# Side-chain changes in a minibinder against a Bartonella DUF7716 protein

The site on this DUF7716 domain-containing protein, from an unclassified Bartonella, mixes acidic side chains with exposed aromatic and aliphatic ones. A binder must cover the nonpolar surface without leaving nearby carboxylates deprived of both water and polar partners. All structures and binding effects described here are computed, and none is measured.

Target sequence: MIQKRIKLHLSEIIEYFIERGVSDDDVFDIGQTMNLYSANTDDPLKPDTICYIDDETYFDEEADDDVEHYPDFAVKNQLELLYYGQLFLDILSSVFMQLKNPTIQNCVDALNYYDEHDDYLDFEDEN

Starting 64-residue helical minibinder: NESKREIRAEMLLMLLERRIAYYQKDPSRYTRHYIEYIEKLMRKFAEAQGGDDEIVDEFMEILR

Predicted complex (target, then binder):
């Protein structure tokens, strides 16, 4: 199980899912209740990019200002939303369905591609 | 490549079915960002099938 609010390299999170796949339990847990956050969301992702997993964001209905609120830990540590957990898992799933032996770099490429193109990366033949 | 198009369509359908099923179980947990994401998935799936957006529009009405 991946731990919230600890410093993780992106590669550690990806490797966890490469070894186990993305299960229905992961979708209900991480995908519906958590997001990935980082102090630097402007640069392209790398395997050693530092990430944190934390609770989902929310909107304050009383504020009526359409502002997305981050969890306390993310605010305290000046983190920004890197990926909604749902999207992160869907991008990994897209890689795992296309490649028999997905690598960490394959997943990083897919994440960066989605950020730039708003679409899943299609891997060319042979894995 | 025809096999790559088939793989993409199957992938999109799997992702879509998963998200719709879970949305229908508990709509209150889904923000507008997630609804927009579901719509994007539906349109990508329709495109991969060579299909018409009409089915997507009808389905989005049901979700709302």
């Amino acid at each position: 199980m991946i731990q919230k609010r600890i410093k993780l390299h992106l590669s550690e999170i990806i490797e966890y899912f490469i070894e186990r796949g993305v299960s229905d339990d992961d979708v209900f847990d991480i995908g519906q209740t958590m997001n990935l956050y980082s102090a630097n969301t402007d640069d392209p992702l790398k395997p050693d990019t530092i990430c944190y997993i934390d609770d989902e964001t929310y909107f304050d209905e009383e504020a009526d200002d359409d502002v997305e609120h981050y969890p306390d830990f993310a605010v305290k540590n000046q983190l920004e939303l890197l990926y909604y957990g749902q999207l992160f898992l869907d991008i990994l799933s897209s890689v795992f369905m296309q490649l028999k032996n997905p690598t960490i770099q394959n997943c990083v490429d897919a994440l960066n591609y989605y950020d730039e193109h708003d679409d899943y990366l299609d891997f060319e033949d042979e894995n | 490549n025809e096999s790559k198009r088939e793989i993409r369509a199957e992938m999109l359908l799997m992702l879509l079915e998963r998200r719709i099923a879970y949305y229908q179980k508990d709509p209150s947990r889904y923000t507008r960002h997630y609804i927009e994401y579901i719509e994007k998935l539906m349109r990508k799936f329709a495109e991969a099938q060579g299909g018409d957006d009409e089915i997507v529009d009808e389905f989005m009405e049901i979700l709302r």

Each design is made from, and compared with, the parent sequence, meaning the best design so far. Changes are carried forward only where stated.

## Helix 1, the loop and helix 2

Lys4Glu alters a helix 1 lysine that hydrogen-bonds to the backbone of target Phe123. Predicted binding is essentially unaffected. The glutamate loses that bond and sits near the like charge of target Glu124, suggesting that this end of the helix contributes little.

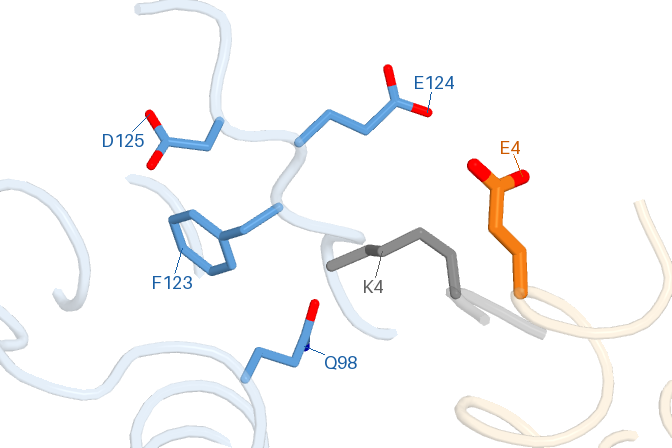
Lys4Glu near target Phe123 and Glu124, with the old side chain gray, the new one orange and target residues blue. These views use one predicted model apiece and draw its polar contacts as dashes; the discussion ignores those that don't recur across predictions.

Thr31Ile changes a loop residue resting against target Phe59. Taken alone, this variant is expected to bind about as tightly as the parent sequence. Isoleucine meets the same ring without finding new partners, while binder Tyr22 loses contact with target Val27.

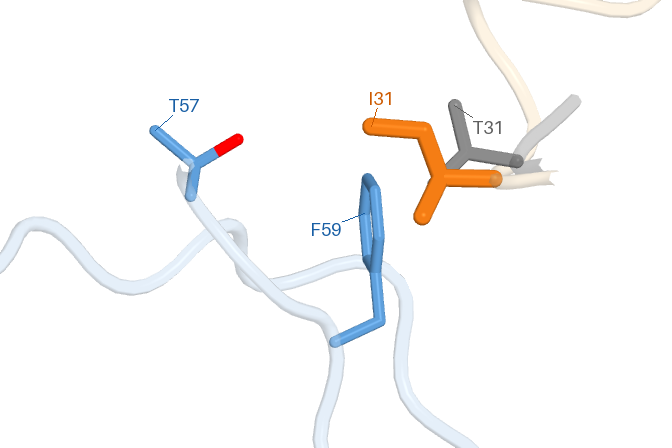
Thr31Ile beside target Thr57 and Phe59.

Arg19His replaces a helix 1 arginine that lies against target Gln86, hydrogen-bonds to its backbone and forms a salt bridge with target Asp90. According to the structural model, the change increases binding, and it is carried forward. Histidine touches both residues and hydrogen-bonds to Asp90. Its compact ring may satisfy the carboxylate while sacrificing less flexibility than arginine.

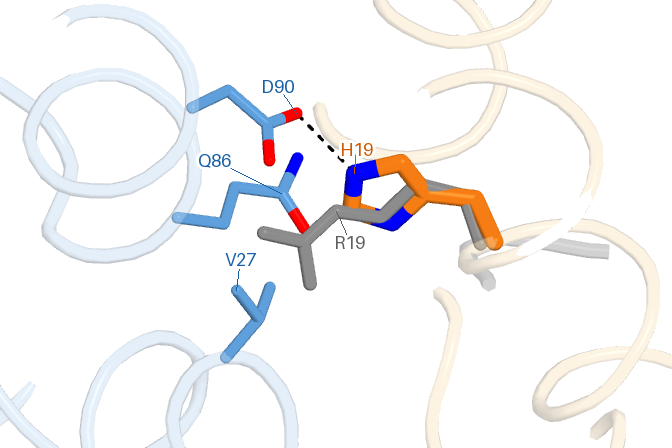
Arg19His with target Val27, Gln86 and Asp90.

Here Tyr34Phe is examined, at a helix 2 tyrosine that contacts target Gln32 and Gln86 and hydrogen-bonds to the Gln32 backbone. Computed binding stays about the same. Phenylalanine keeps only the Gln86 contact, so the hydroxyl appears dispensable.

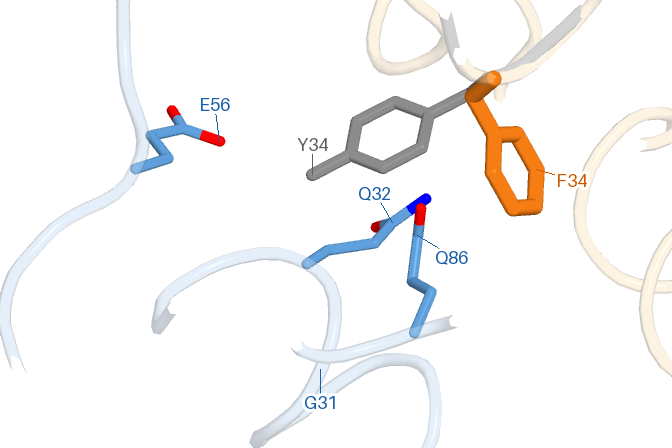
Tyr34Phe with target Gln32 and Gln86.

Tyr37His alters a helix 2 residue that touches target Leu87 and Asp90 and hydrogen-bonds to target Asp90 and Tyr120. By prediction, the variant may well bind as tightly as the parent sequence. Histidine lies against target Gln86 and Leu87 and retains the Asp90 bond, which may be enough here.

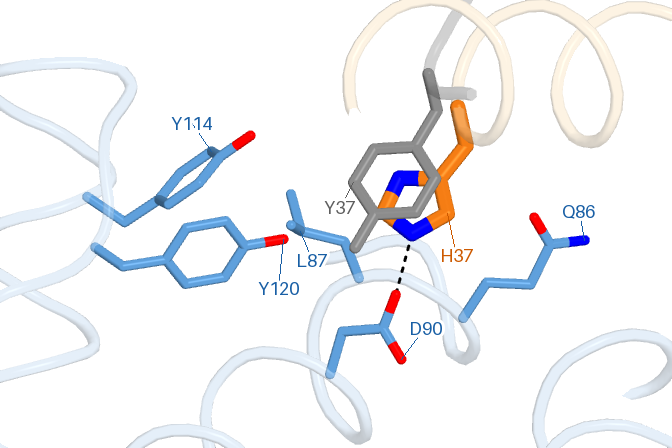
Tyr37His among target Gln86, Leu87, Asp90 and Tyr120.

## The surface around target Asp119 and Met97

Arg8Glu and Lys40Arg are made together. In helix 1, Arg8 forms salt bridges with target Asp119 and Asp122, whereas Lys40 in helix 2 only grazes target Asp118. In the model, the pair decreases binding. Glu8 faces the like charge of Asp119, Arg40 has no stable partner, and binder Leu15 and Arg18 lose contacts. Repulsion from the acidic loop is a plausible cause, although neither change is isolated.

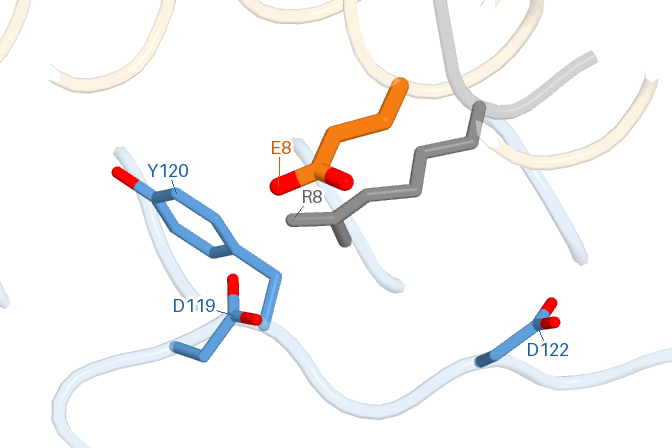
Arg8Glu beside target Asp119, Tyr120 and Asp122.

The next design combines Met11Gln and Arg29Pro. Met11, in helix 1, lies against target Ser94, Met97, Gln98 and Tyr120, while loop residue Arg29 brushes target Gln32. Predicted binding is greatly diminished. No reliable arrangement of the complex emerges, so new contacts cannot be assigned. An amide may suit this partly nonpolar patch poorly, or proline may distort the loop.

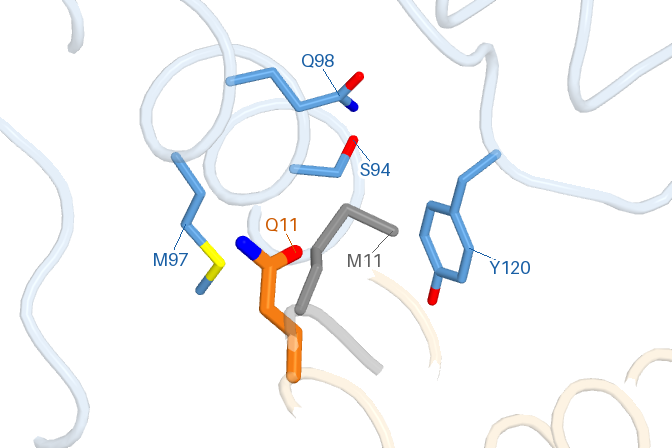
Met11Gln, laid onto the pose of the parent sequence, with target Ser94, Met97, Gln98 and Tyr120.

Met11Ile changes the same methionine, alongside His33Arg at a helix 2 residue touching target Tyr84. This variant is predicted to bind more tightly and becomes the parent sequence. Ile11 keeps the contacts with target Ser94, Met97 and Gln98 but not Tyr120, and Arg33 still meets Tyr84. A less flexible hydrophobe or added positive charge could help, but the contacts, some of which are lost elsewhere, do not explain the gain.

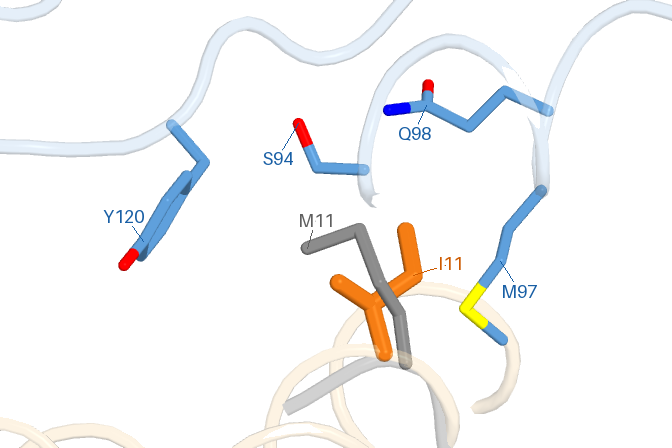
Met11Ile with target Ser94, Met97, Gln98 and Tyr120.

## Helix 1 along target Asp90, Gln98 and Tyr120

Leu15Asn is paired with Asp26His. Leu15, in helix 1, spans target Asp90 and Tyr120, and loop residue Asp26 has no regular partner on the target. According to the structural model, binding decreases sharply. Asn15 still touches Asp90 but trades packing against Tyr120 for a hydrogen bond, while His26 remains unengaged. Binder Arg18 and Tyr22 also lose packing against target Asp24. The new bond may be poor compensation for lost nonpolar contact.

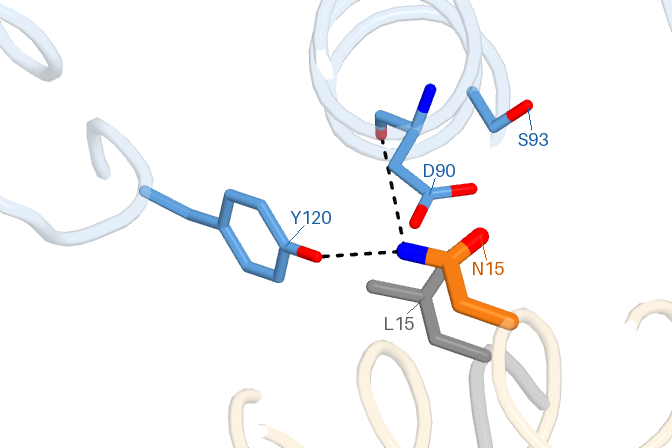
Leu15Asn with target Asp90, Ser93 and Tyr120.

Here Leu12Val and Arg29Lys are examined. Leu12, in helix 1, rests on target Tyr120. In the current parent sequence, Arg29 touches target Phe28, hydrogen-bonds to the backbone of target Gln32 and pairs with target Glu56. Modelled binding is diminished. Neither replacement maintains contact with the target, so shorter reach at either position could be responsible.

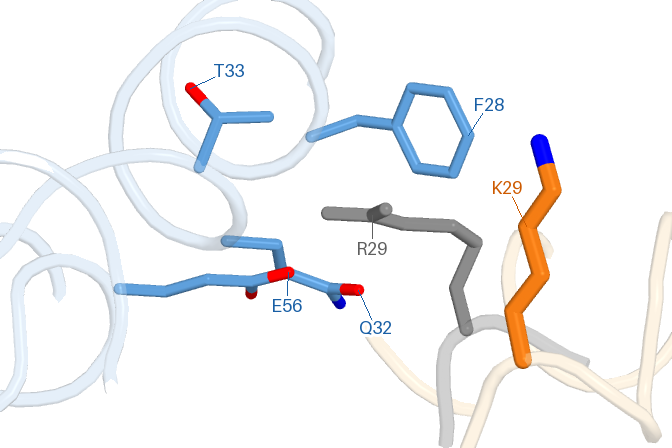
Arg29Lys near target Phe28, Gln32 and Glu56.

Arg8Phe and Leu15Val replace, respectively, the salt-bridge partner of target Asp119 and the leucine spanning target Asp90 and Tyr120. The variant is expected to bind far less tightly than the parent sequence. Phe8 lies against target Gln98 and Asp122 but offers no countercharge, and Val15 does not reach Tyr120. Both losses may matter, as may the separation of binder Arg18 from target Asp24 and Val27.

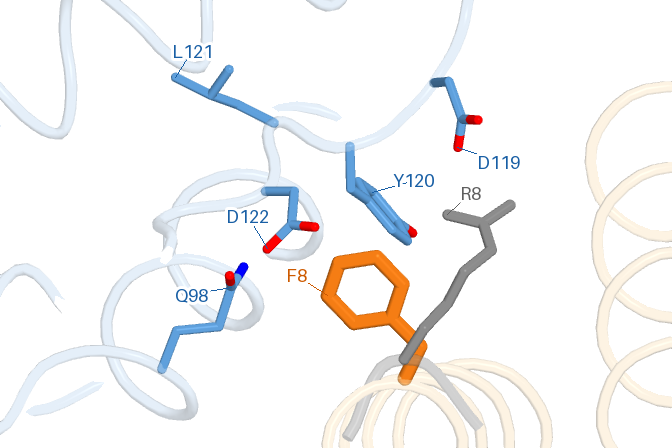
Arg8Phe with target Gln98, Asp119 and Asp122.

Ile7Met in helix 1 and Asp57Lys in helix 3 alter residues with no persistent target contact. The model indicates increased binding, and both changes enter the parent sequence. Met7 reaches target Gln98, while Lys57 stays off the interface. The gain could reflect that added packing, a net charge better suited to the acidic target, or both.

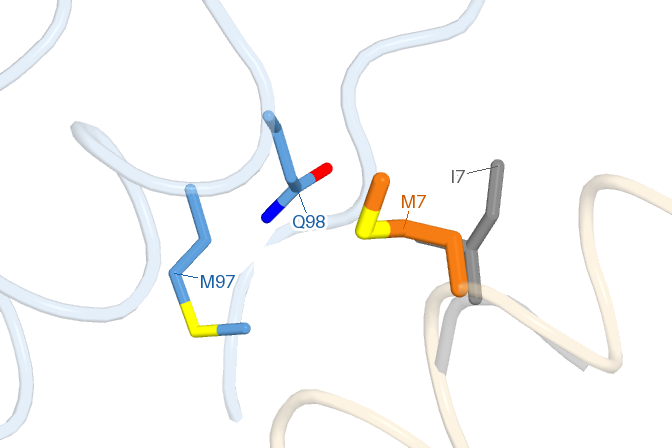
Ile7Met beside target Met97 and Gln98.

Arg8Lys with Leu15Asn changes the arginine paired with target Asp119 and the leucine against target Asp90 and Tyr120. Computed binding is greatly diminished. Lys8 preserves the salt bridge, whereas Asn15 again hydrogen-bonds to Tyr120 instead of packing against it. Binder Tyr37 and Leu41 also lose their contacts with that tyrosine, making position 15 the likelier cause.

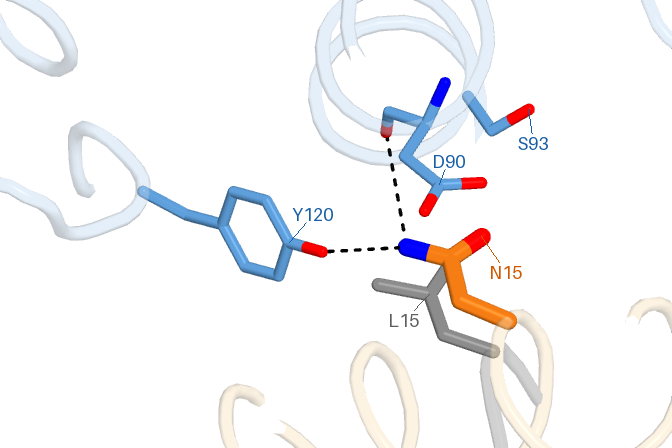
Leu15Asn among target Asp90, Ser93 and Tyr120.

Leu15Asn, at the same leucine, is next combined with Phe45His, at a helix 2 residue with no lasting target contact. This variant is predicted to bind far less tightly. Asn15 hydrogen-bonds to target Tyr120 and the backbone of target Asp90, but neither it nor binder Leu41 packs against the tyrosine. His45 gains no partner and might disturb the binder's own core. The recurring result with different accompanying changes implicates Asn15.

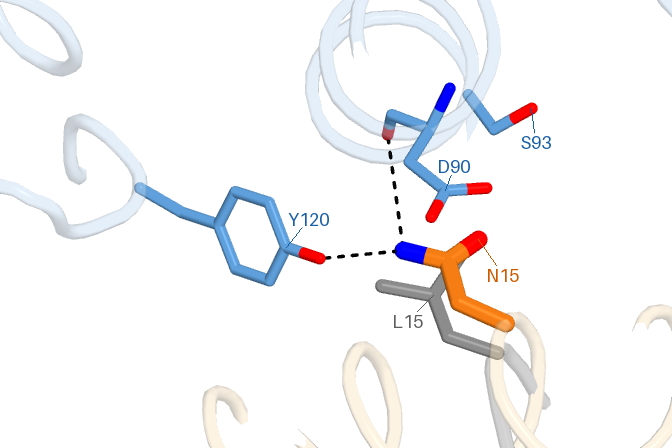
Leu15Asn beside target Asp90, Ser93 and Tyr120.

## Target Asp24 and the surface facing helix 2

Arg18Leu accompanies Lys44Asp. Arg18, in helix 1, forms salt bridges with target Asp24 and Asp90, hydrogen-bonds to target Ser93 and touches target Val27. Lys44, in helix 2, pairs with target Asp119 and bonds to the backbone of target Asp118. According to the model, binding decreases greatly, and the binder cannot be placed with confidence. Removing positive charge from both acidic regions, while adding a carboxylate, is a likely reason.

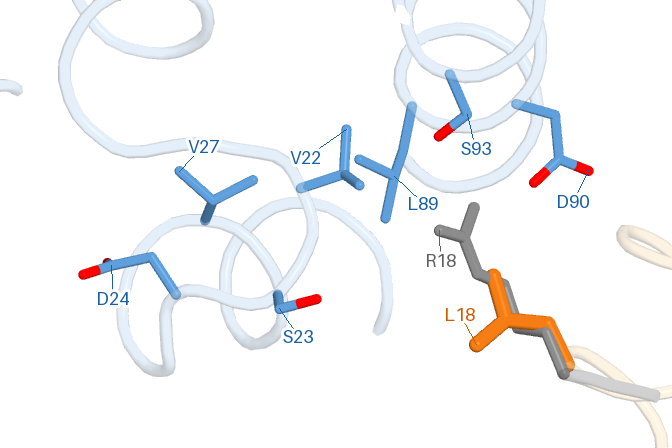
Arg18Leu with target Asp24, Val27, Asp90 and Ser93.

Here Leu15Val and Arg33Ile are examined, the leucine contacting target Asp90 and Tyr120 and the arginine target Tyr84. Predicted binding is much diminished. Ile33 keeps Tyr84 and adds target Phe59 and Glu68, but Val15 again misses Tyr120. Valine is probably too short, although the charge lost at position 33 may contribute.

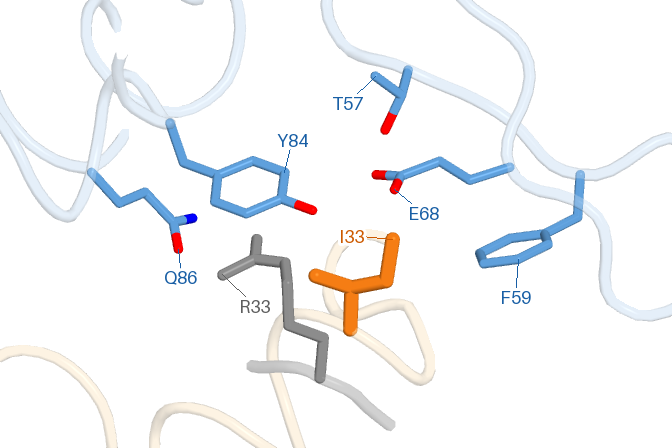
Arg33Ile with target Phe59, Glu68 and Tyr84.

Arg18His and Leu41Tyr change the arginine bridging target Asp24 and Asp90 and a helix 2 leucine resting on target Tyr120. The variant is expected to bind far less tightly, and its placement is too uncertain to define contacts. Histidine, shorter and mostly neutral, probably cannot bridge the carboxylates, and tyrosine may crowd Tyr120.

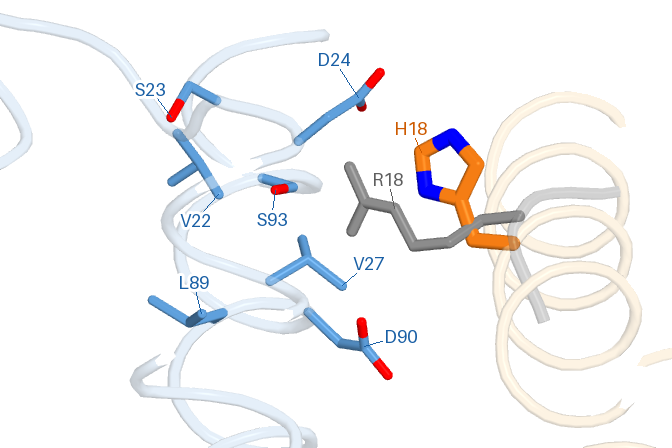
Arg18His with target Asp24, Val27, Asp90 and Ser93.

Glu10Asp is combined with Tyr37Phe. Glu10, in helix 1, touches target Met97, while Tyr37 now lies against target Gln86 and Leu87 and hydrogen-bonds to target Asp90 and Tyr120. In the structural model, the pair decreases binding. Asp10 scarcely reaches Met97, and Phe37 keeps its packing but loses the bonds. Because the tolerated Tyr37His retains the Asp90 bond, that interaction may be the more useful one, though an effect of Asp10 cannot be excluded.

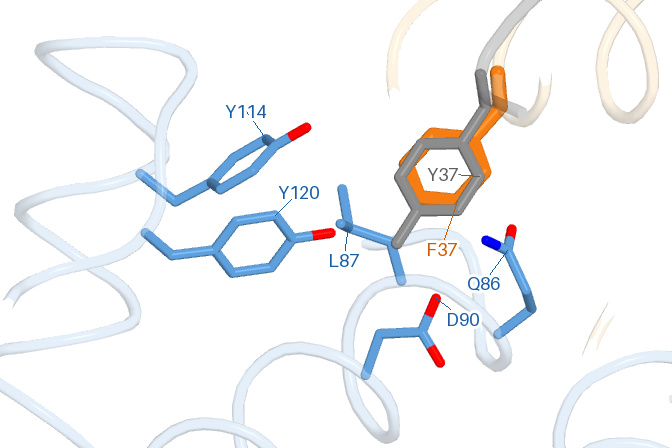
Tyr37Phe among target Gln86, Leu87, Asp90 and Tyr120.

## The interface as a whole

The best design carries Ile7Met, Met11Ile, Arg19His, His33Arg and Asp57Lys. Its interface is modelled with confidence, and its predicted binding is far better than that of the starting design.

Final sequence: NESKREMRAEILLMLLERHIAYYQKDPSRYTRRYIEYIEKLMRKFAEAQGGDDEIVKEFMEILR

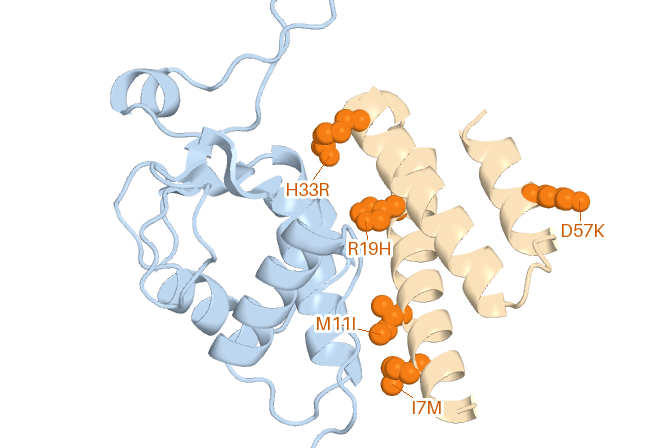
The final complex, with the target pale blue, the binder pale orange and side chains that differ from the start as orange spheres.

The predictions favor nonpolar cover for target Tyr120, supplied by binder Leu12, Leu15 and Leu41. The evidence is strongest for Leu15, since every design with asparagine or valine there fares far worse. Binder Met7, Ile11 and Met14 extend this nonpolar face along target Ser94, Met97 and Gln98.

Around that face, the predictions favor partners for the target's carboxylates: binder Arg18 between Asp24 and Asp90, histidine at binder position 19 and a hydrogen-bonding ring at 37 for Asp90, and positive side chains at binder positions 8 and 44 for Asp119. Binder positions 4, 31 and 34 tolerate the changes tried. Although the evidence comes largely from paired changes, the predictions argue against acidic residues facing target Asp119, polar replacements at binder positions 11 and 15, and shorter side chains at 12, 15 and 18.